Engineer: The surface this minibinder covers, on a cupin from Helicobacter, is a stretch of largely hydrophobic strands bordered by loops and charged side chains.

The target sequence is: MENFKSFPNAKTPSYFALKDFFEITQKHKEFLKNEGDANGETVRFCFHKSPNDSLHVMLIYHPYKKQIPEQIFLYTDSYYLVLNGKMSLINLKTKERVILDQKNSFLGKVERNIPYQMEILSESILFMEIRERNVQEKI

The starting binder is: MVELLGKMPNLKIYRVKYDDYTLYIVIKNLGDGKYNVILFRVKENGDISFLPANGFDADDFKNKFSEHLKDLLESDVSEFLELIAELLKQ

Structure prediction before any mutation:
Amino acid sequence: MENFKSFPNAKTPSYFALKDFFEITQKHKEFLKNEGDANGETVRFCFHKSPNDSLHVMLIYHPYKKQIPEQIFLYTDSYYLVLNGKMSLINLKTKERVILDQKNSFLGKVERNIPYQMEILSESILFMEIRERNVQEKI
Amino acid sequence: MVELLGKMPNLKIYRVKYDDYTLYIVIKNLGDGKYNVILFRVKENGDISFLPANGFDADDFKNKFSEHLKDLLESDVSEFLELIAELLKQ
Repeated sequence: MENFKSFPNAKTPSYFALKDFFEITQKHKEFLKNEGDANGETVRFCFHKSPNDSLHVMLIYHPYKKQIPEQIFLYTDSYYLVLNGKMSLINLKTKERVILDQKNSFLGKVERNIPYQMEILSESILFMEIRERNVQEKI
Repeated sequence: MVELLGKMPNLKIYRVKYDDYTLYIVIKNLGDGKYNVILFRVKENGDISFLPANGFDADDFKNKFSEHLKDLLESDVSEFLELIAELLKQ
């Protein structure tokens, strides 16, 4: 896909930016949908050039309703923005639930070291994820 | 109006609502006057335009990306350049 290359060892099919400056077009969104639908799995464009970059920003397509297994990131907060579709984020420590959809412009936040669970509530979803590389910073 | 949506050490995420779209501004302070700045514009119809600028200082951002900012903002960039300069100082 234009301006992106695959990272062969990623657990989720992931495509990383080739440049420091680029545009996301309708073709990119169509690619995510088509690949995700064909394989029945999550696909993402990473706007960072490699997993070693300090800032991780991803455009993610998920092709079906699903409760995603529990996640925890020890060293970074995670931010979510739904562009199309609907999800919930469930804080497994407090049991609080936040609903995110494209109408709210709401940026969901999960604090570091908090176990949480994402549930895809729509037939498919397109969303952004923003975080730092999940490594302990040197003081 | 600029709204701070998120904050981590050296990373801030802002939202600015305009009439026809919402602009998200992600700023990562790399130190030594360098930043990663990611802008993305989301229209109500789901169209996304995206401008990543990785490893640039404030002068680079202003001087090298003004044409792309005009395209991204679909409007006058001077007020935005003042905004981004102020946000980078924080």

Analyst: The binder lays its own strands across that surface, with a helix at one edge. All structures and binding outcomes here are computational estimates, and none has been measured.

Engineer: Could mutating the binder's phenylalanine 50 to tyrosine give it a tighter hold?

Analyst: Yes, a tighter hold is predicted, and this mutant becomes the running best. Phe50 rests against the target's Phe22, Ile24 and Phe47. Tyrosine keeps both aromatic neighbours, trades Ile24 for Val57 and makes a backbone-to-backbone hydrogen bond with Phe22, while binder Ile38 loses Val57. Better strand pairing may explain the gain.

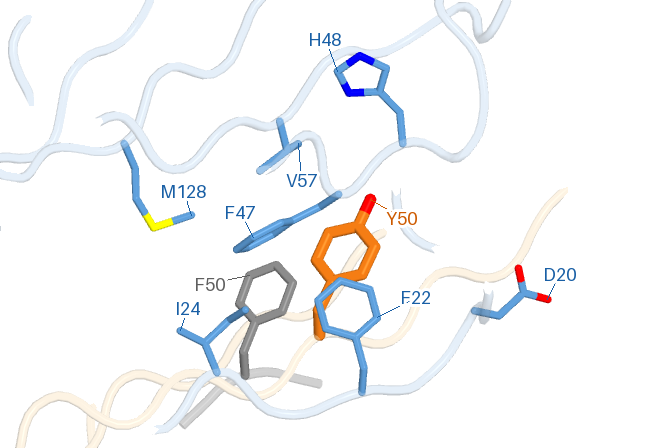
Phenylalanine 50 to tyrosine, with the old side chain gray, the new one orange and target residues, including Phe22, Phe47 and Val57, blue. In every panel, a dashed line is a polar contact in that particular model; the description keeps to bonds found in a majority of the models.

Engineer: Do proline 9 to tyrosine and serine 49 to histidine reduce binding?

Analyst: Yes, predicted binding falls. Tyr9 hydrogen-bonds to target Arg112, which proline only grazes, and binder Asp47 gains a salt bridge to target Lys29. His49, however, leans on target Glu23 without serine's hydrogen bond. Either mutation could be responsible.

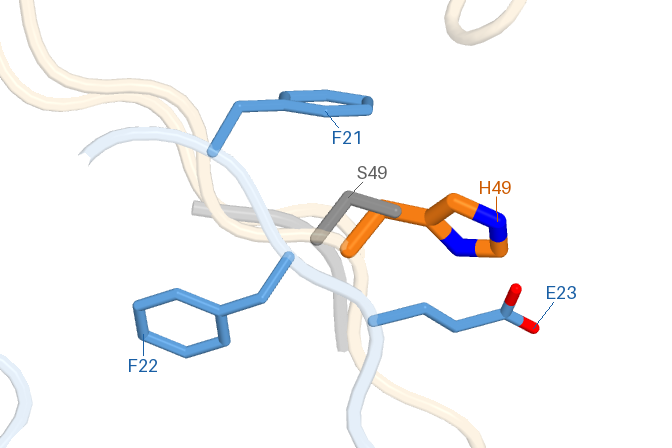
Serine 49 to histidine, beside target Phe21, Phe22 and Glu23.

Engineer: Does a mutant with glycine 6 to proline, tyrosine 50 to glutamate and leucine 72 to valine outperform the running best?

Analyst: No, it is predicted to underperform badly, with no reliable placement on the target. Glutamate would put a charge among target Phe22, Phe47 and Val57, and proline could distort the binder's first strand, but both explanations are inferences.

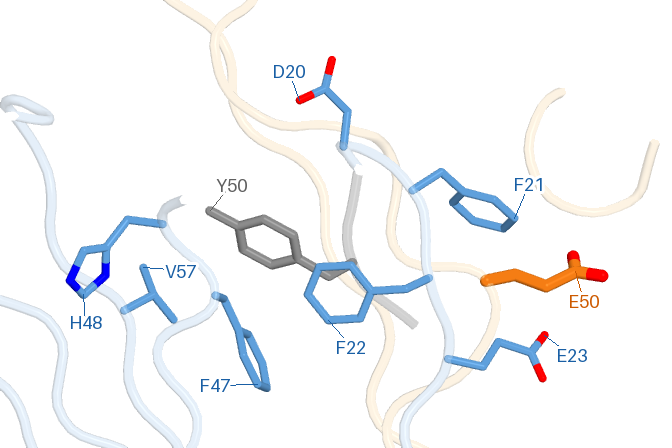
Tyrosine 50 to glutamate, overlaid on the earlier pose near target Phe22, Phe47 and Val57.

Engineer: Is binding preserved with lysine 28 to glutamate?

Analyst: No, computed binding is reduced. Lys28 forms a salt bridge with target Glu132. Glutamate finds a hydrogen bond to target Ser54 but brings a negative charge close to Glu132, and the repulsion probably outweighs that bond.

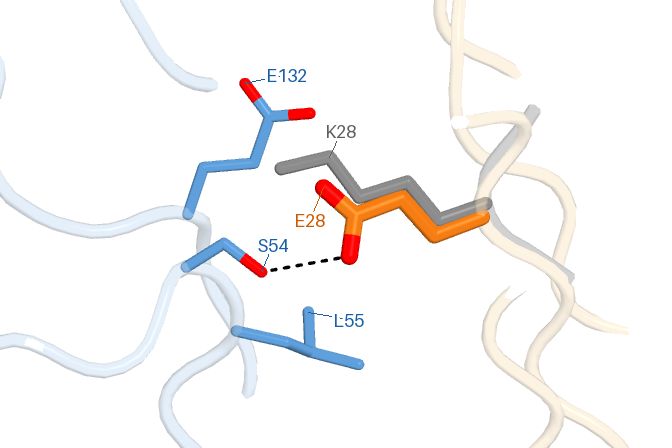
Lysine 28 to glutamate, with target Ser54, Leu55 and Glu132.

Engineer: Could leucine 72 to arginine tighten the hold?

Analyst: No, the modelled hold is looser. Both side chains reach from the binder's helix to target Phe21, so the contacts alone don't explain it. That ring may prefer a nonpolar neighbour.

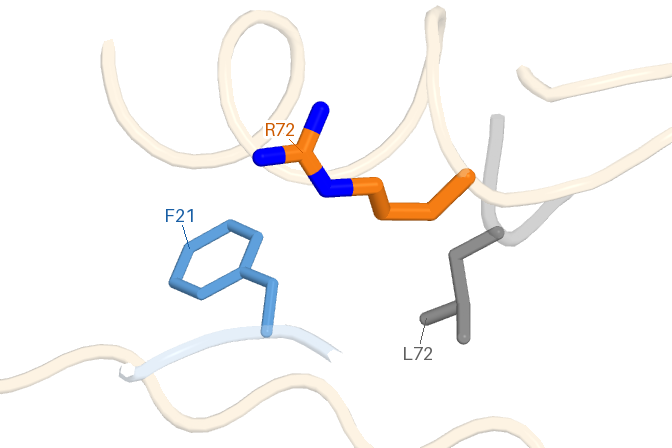
Leucine 72 to arginine, next to target Phe21.

Engineer: Do glycine 46 to threonine and serine 49 to valine reduce binding?

Analyst: Yes, the predicted drop is large. Gly46's backbone hydrogen bond to target Lys29 disappears, as does Ser49's bond to target Glu23. Binder Tyr50 and Arg15 also lose their bonds to the backbones of target Phe22 and Ser105, suggesting a disturbance that spreads beyond the mutated sites.

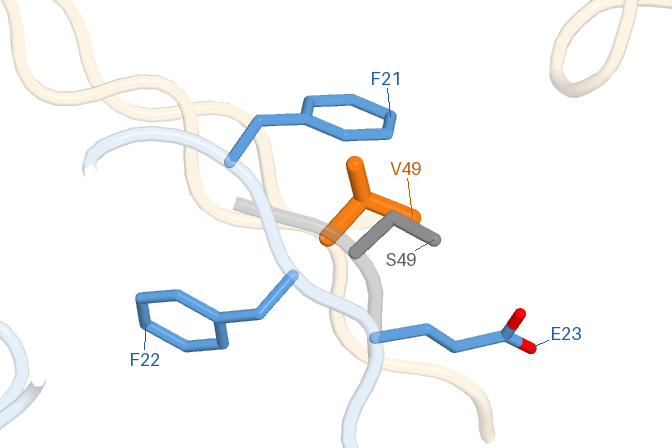
Serine 49 to valine, beside target Phe21, Phe22 and Glu23.

Engineer: Does combining valine 26 to alanine, phenylalanine 40 to valine and glycine 46 to serine beat the running best?

Analyst: No, it fares far worse in the prediction, and no dependable complex emerges. In the running best, Phe40 lies against target Met128 and Ile130. Valine may be too short to cover that patch, though the other mutations could contribute.

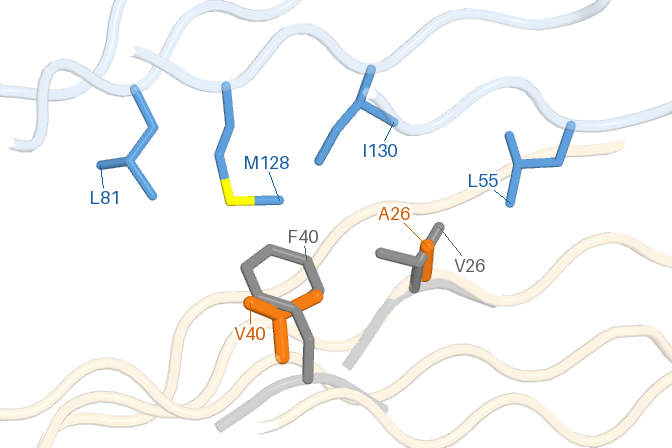
Phenylalanine 40 to valine and valine 26 to alanine, with target Leu55, Leu81, Met128 and Ile130.

Engineer: Does binding survive phenylalanine 40 to valine, aspartate 47 to glutamate and histidine 68 to tyrosine?

Analyst: No, expected binding falls sharply, and the new contacts are too uncertain to describe. Val40 recurs, which adds suspicion without isolating it. Replacing His68 could also upset the helix's contact with target Phe21.

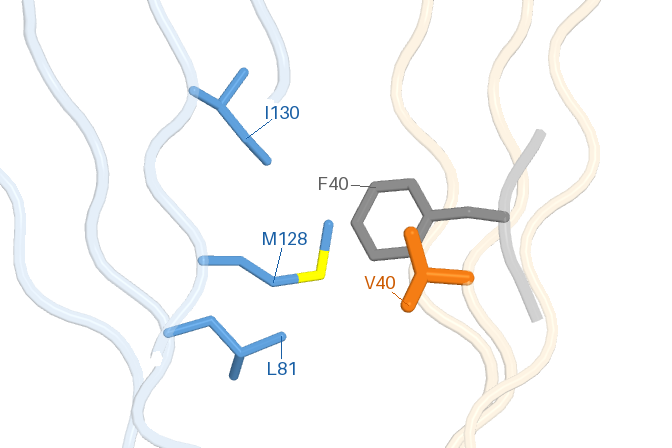
Phenylalanine 40 to valine, near target Leu81, Met128 and Ile130.

Engineer: Could tyrosine 24 to glutamine, arginine 41 to phenylalanine and serine 49 to arginine strengthen the hold?

Analyst: No, a far looser hold is predicted, without a trustworthy bound arrangement. Binder Tyr24 ordinarily covers target Leu81, while binder Arg41 and Ser49 engage target Glu23 through a salt bridge and a hydrogen bond. Replacing all three may remove nonpolar and polar support together.

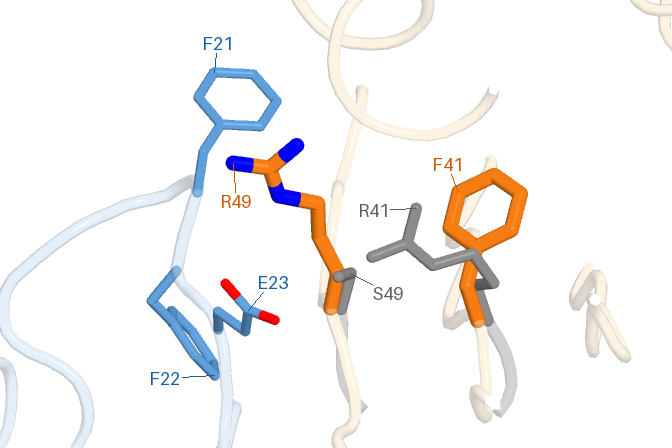
Serine 49 to arginine and arginine 41 to phenylalanine, with target Phe21, Phe22 and Glu23.

Engineer: Does leucine 5 to arginine weaken binding?

Analyst: No, predicted binding holds, though the mutation isn't kept. Arginine gives up leucine's contact with target Leu107, and binder Met8 leaves target Asp77 and Tyr79. New hydrogen bonds from binder Asn10 and Arg15 to target Arg112 and Ser105 may compensate.

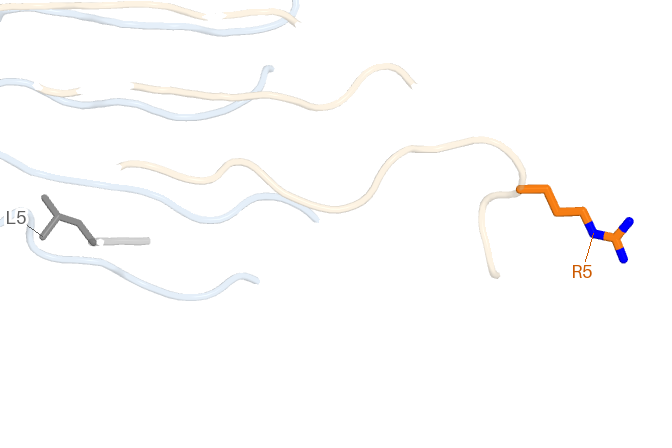
Leucine 5 to arginine, with the old binder overlaid on the new pose.

Engineer: Does the mutant with asparagine 10 to lysine and phenylalanine 40 to leucine outperform the running best?

Analyst: Yes, it is predicted to, and both mutations carry forward. Leu40 keeps target Met128 and exchanges Ile130 for Phe47, so leucine seems long enough for this patch where valine may not be. Lys10, like asparagine, only brushes target Glu132. Binder Arg15 and Lys17 gain hydrogen bonds to target Ser105. Neither mutation can be credited alone.

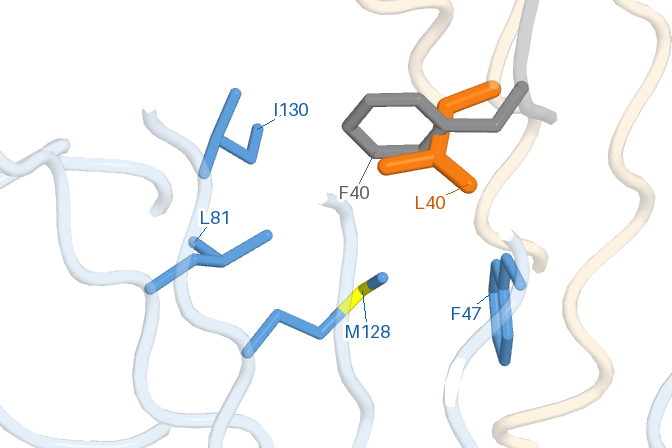
Phenylalanine 40 to leucine, among target Phe47, Leu81, Met128 and Ile130.

Engineer: Is binding preserved with aspartate 47 to asparagine, serine 49 to alanine and aspartate 71 to asparagine?

Analyst: Yes, it is essentially preserved in the model, so the running best stays. Asn47 replaces a like-charge encounter with target Glu23 by a hydrogen bond, while Ala49 and Asn71 make little or no contact. Lost bonds to target Ser105 and Lys29 may cancel the benefit.

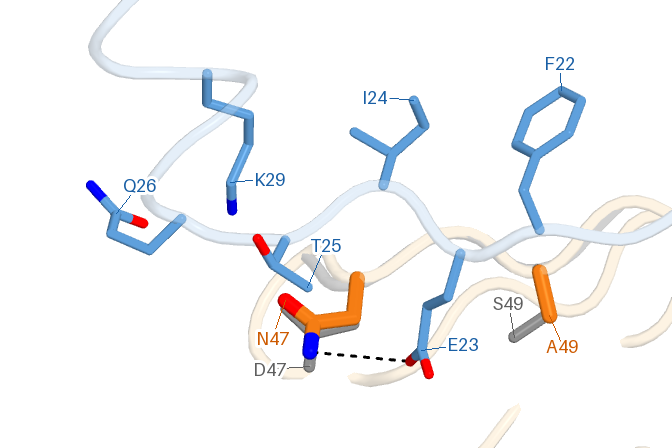
Aspartate 47 to asparagine and serine 49 to alanine, near target Phe22, Glu23 and Lys29.

Engineer: Could serine 49 to lysine and tyrosine 50 to histidine give a tighter hold?

Analyst: No, the computed hold stays similar, and neither is kept. His50 retains tyrosine's contacts with target Phe22 and Phe47, losing Val57 but bonding to the backbone of Asp20. Lys49 settles against target Glu23. Bonds to target Ser105 and Lys29 again drop out, perhaps evening the balance.

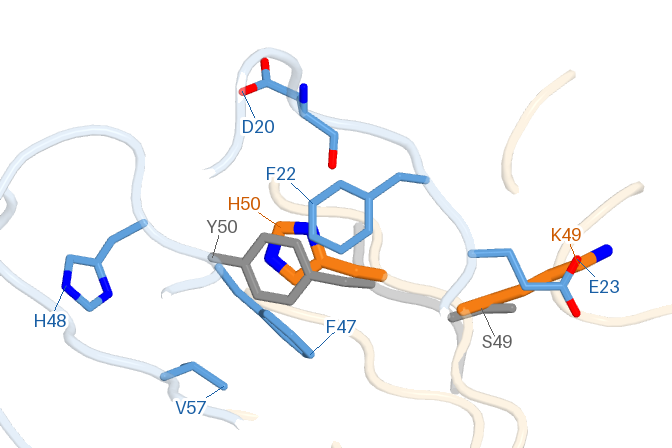
Tyrosine 50 to histidine and serine 49 to lysine, with target Asp20, Phe22, Glu23 and Phe47.

Engineer: Do isoleucine 48 to phenylalanine and tyrosine 50 to leucine reduce binding?

Analyst: No, binding is expected to hold, leaving the running best unchanged. The binder shifts, and Leu50 takes over Ile48's backbone pairing with target Ile24, giving up Phe22. Phe48 keeps target Leu59 and Leu83 and reaches Lys29 and Leu126. This region apparently accepts more than one hydrophobic arrangement.

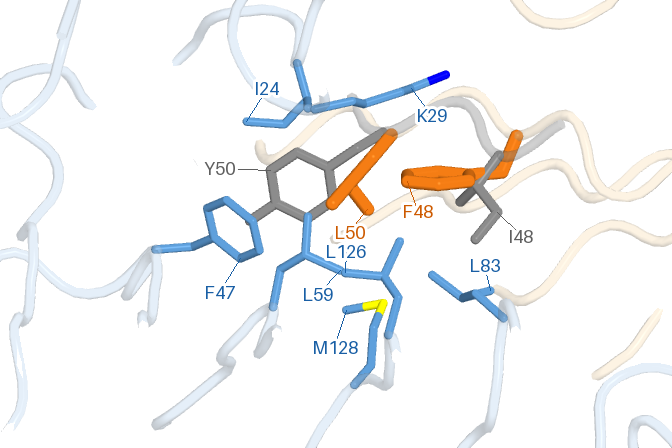
Isoleucine 48 to phenylalanine and tyrosine 50 to leucine, with the old binder overlaid on the new pose near target Ile24, Phe47 and Leu59.

Engineer: Does combining arginine 15 to leucine, isoleucine 38 to threonine and serine 49 to alanine outdo the running best?

Analyst: Yes, predicted binding improves, and all three carry forward. Leu15 still touches target Ser105 without arginine's hydrogen bonds, Thr38 keeps target Leu55, and Ala49 sits against target Glu23. Elsewhere, binder Tyr24 and Val26 gain packing with target Ser105 and Leu55, while contacts with target Ile130 are lost. These exchanges don't clearly explain the gain.

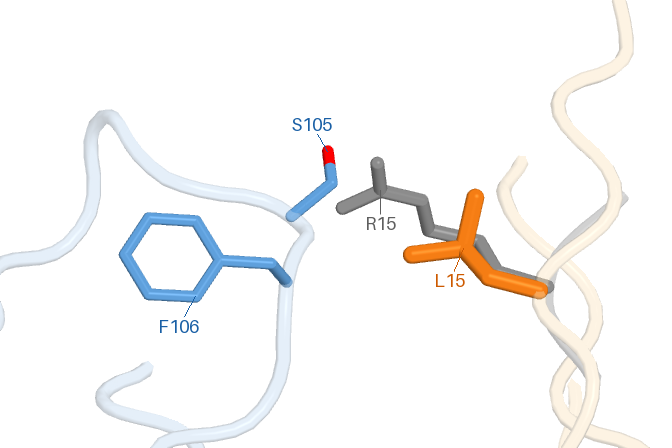
Arginine 15 to leucine, beside target Ser105 and Phe106.

Engineer: Is binding maintained with leucine 51 to phenylalanine, aspartate 71 to glutamate and leucine 72 to lysine?

Analyst: No, modelled binding is reduced. All three original residues touch target Phe21; Phe51 and Lys72 still do, but Glu71 does not. The result echoes Arg72, suggesting that positive charge suits this spot poorly, although lysine's effect isn't isolated.

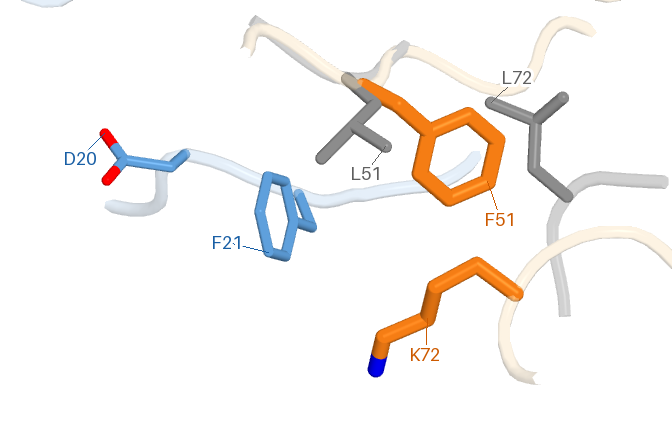
Leucine 51 to phenylalanine and leucine 72 to lysine, with target Asp20 and Phe21.

Engineer: Could methionine 8 to arginine, tyrosine 24 to leucine and aspartate 47 to glutamate tighten the hold?

Analyst: No, the predicted hold is similar, and the running best stands. Where Met8 touches target Val135, Arg8 hydrogen-bonds with target Arg112, Arg133 and Val135. But Leu24 gives up tyrosine's packing and its bond to target Ser105, and Glu47 loses the salt bridge to target Lys29. Gains and losses plausibly cancel.

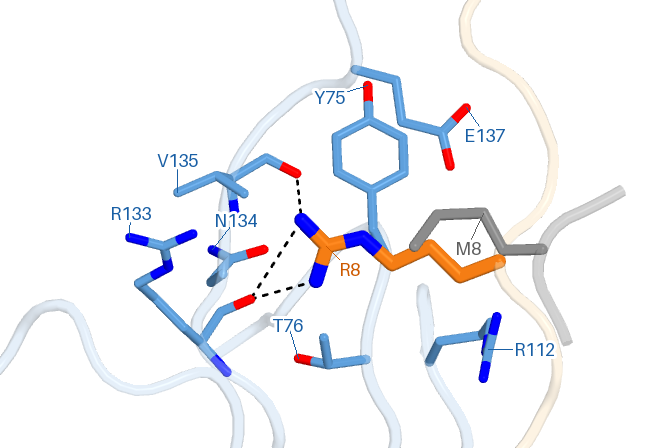
Methionine 8 to arginine, among target Thr76, Arg112, Arg133 and Val135.

Engineer: Do leucine 5 to valine, leucine 11 to serine and asparagine 63 to lysine reduce binding?

Analyst: No, they increase predicted binding, and all are kept. Leu11 simply rests against target Glu132, whereas Ser11 adds backbone and side-chain hydrogen bonds, likely a better match for an acidic residue. Val5 picks up target Leu107, and position 63 still has no steady contact. Binder Lys7 and Met8 regain target Tyr79, while binder Lys28 loses its Glu132 salt bridge. The credit belongs to the combination.

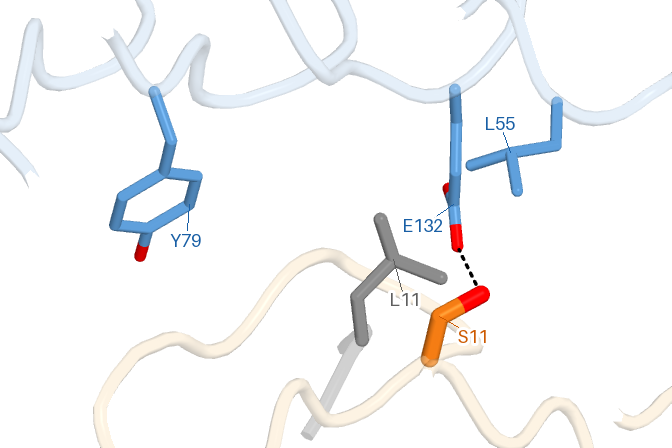
Leucine 11 to serine, with target Leu55, Tyr79 and Glu132.

Engineer: Which design is best overall?

Analyst: That last mutant, which has a confidently modelled interface and is predicted to bind far better than the start. It carries Val5, Lys10, Ser11, Leu15, Thr38, Leu40, Ala49, Tyr50 and Lys63.

Its sequence is: MVELVGKMPKSKIYLVKYDDYTLYIVIKNLGDGKYNVTLLRVKENGDIAYLPANGFDADDFKKKFSEHLKDLLESDVSEFLELIAELLKQ

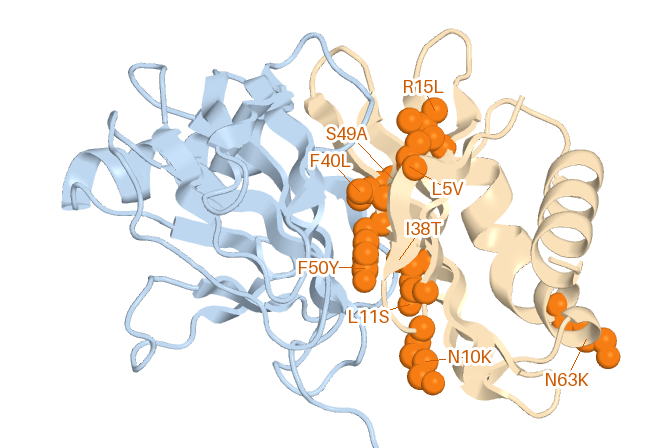
The whole final complex, with the target pale blue, the binder pale orange and side chains that differ from the start as orange spheres.

Engineer: What does this target want from a binder?

Analyst: The predictions favor a hydrophobic centre, with binder Leu40 and Ile48 against target Phe47 and Met128, and binder Ile48 and Tyr50 pairing with the backbones of target Ile24 and Phe22. Tyrosine 50 is the only gain traced to a single mutation, though histidine and leucine perform similarly there in combinations. Binder Leu51, His68 and Leu72 gather around target Phe21.

Around that centre, they favor matched polar partners: binder Ser11 for target Glu132, Lys28 for target Glu137, Asp47 for target Lys29, and Lys17 and Tyr24 for target Ser105. Nonpolar binder residues at 5, 8 and 13 cover target Tyr79 and Leu107.

They disfavor an acid at binder position 28 and a positive charge at 72. Less certainly, since these come only in combinations, they argue against valine at 40, glutamate at 50 and replacing glycine 46.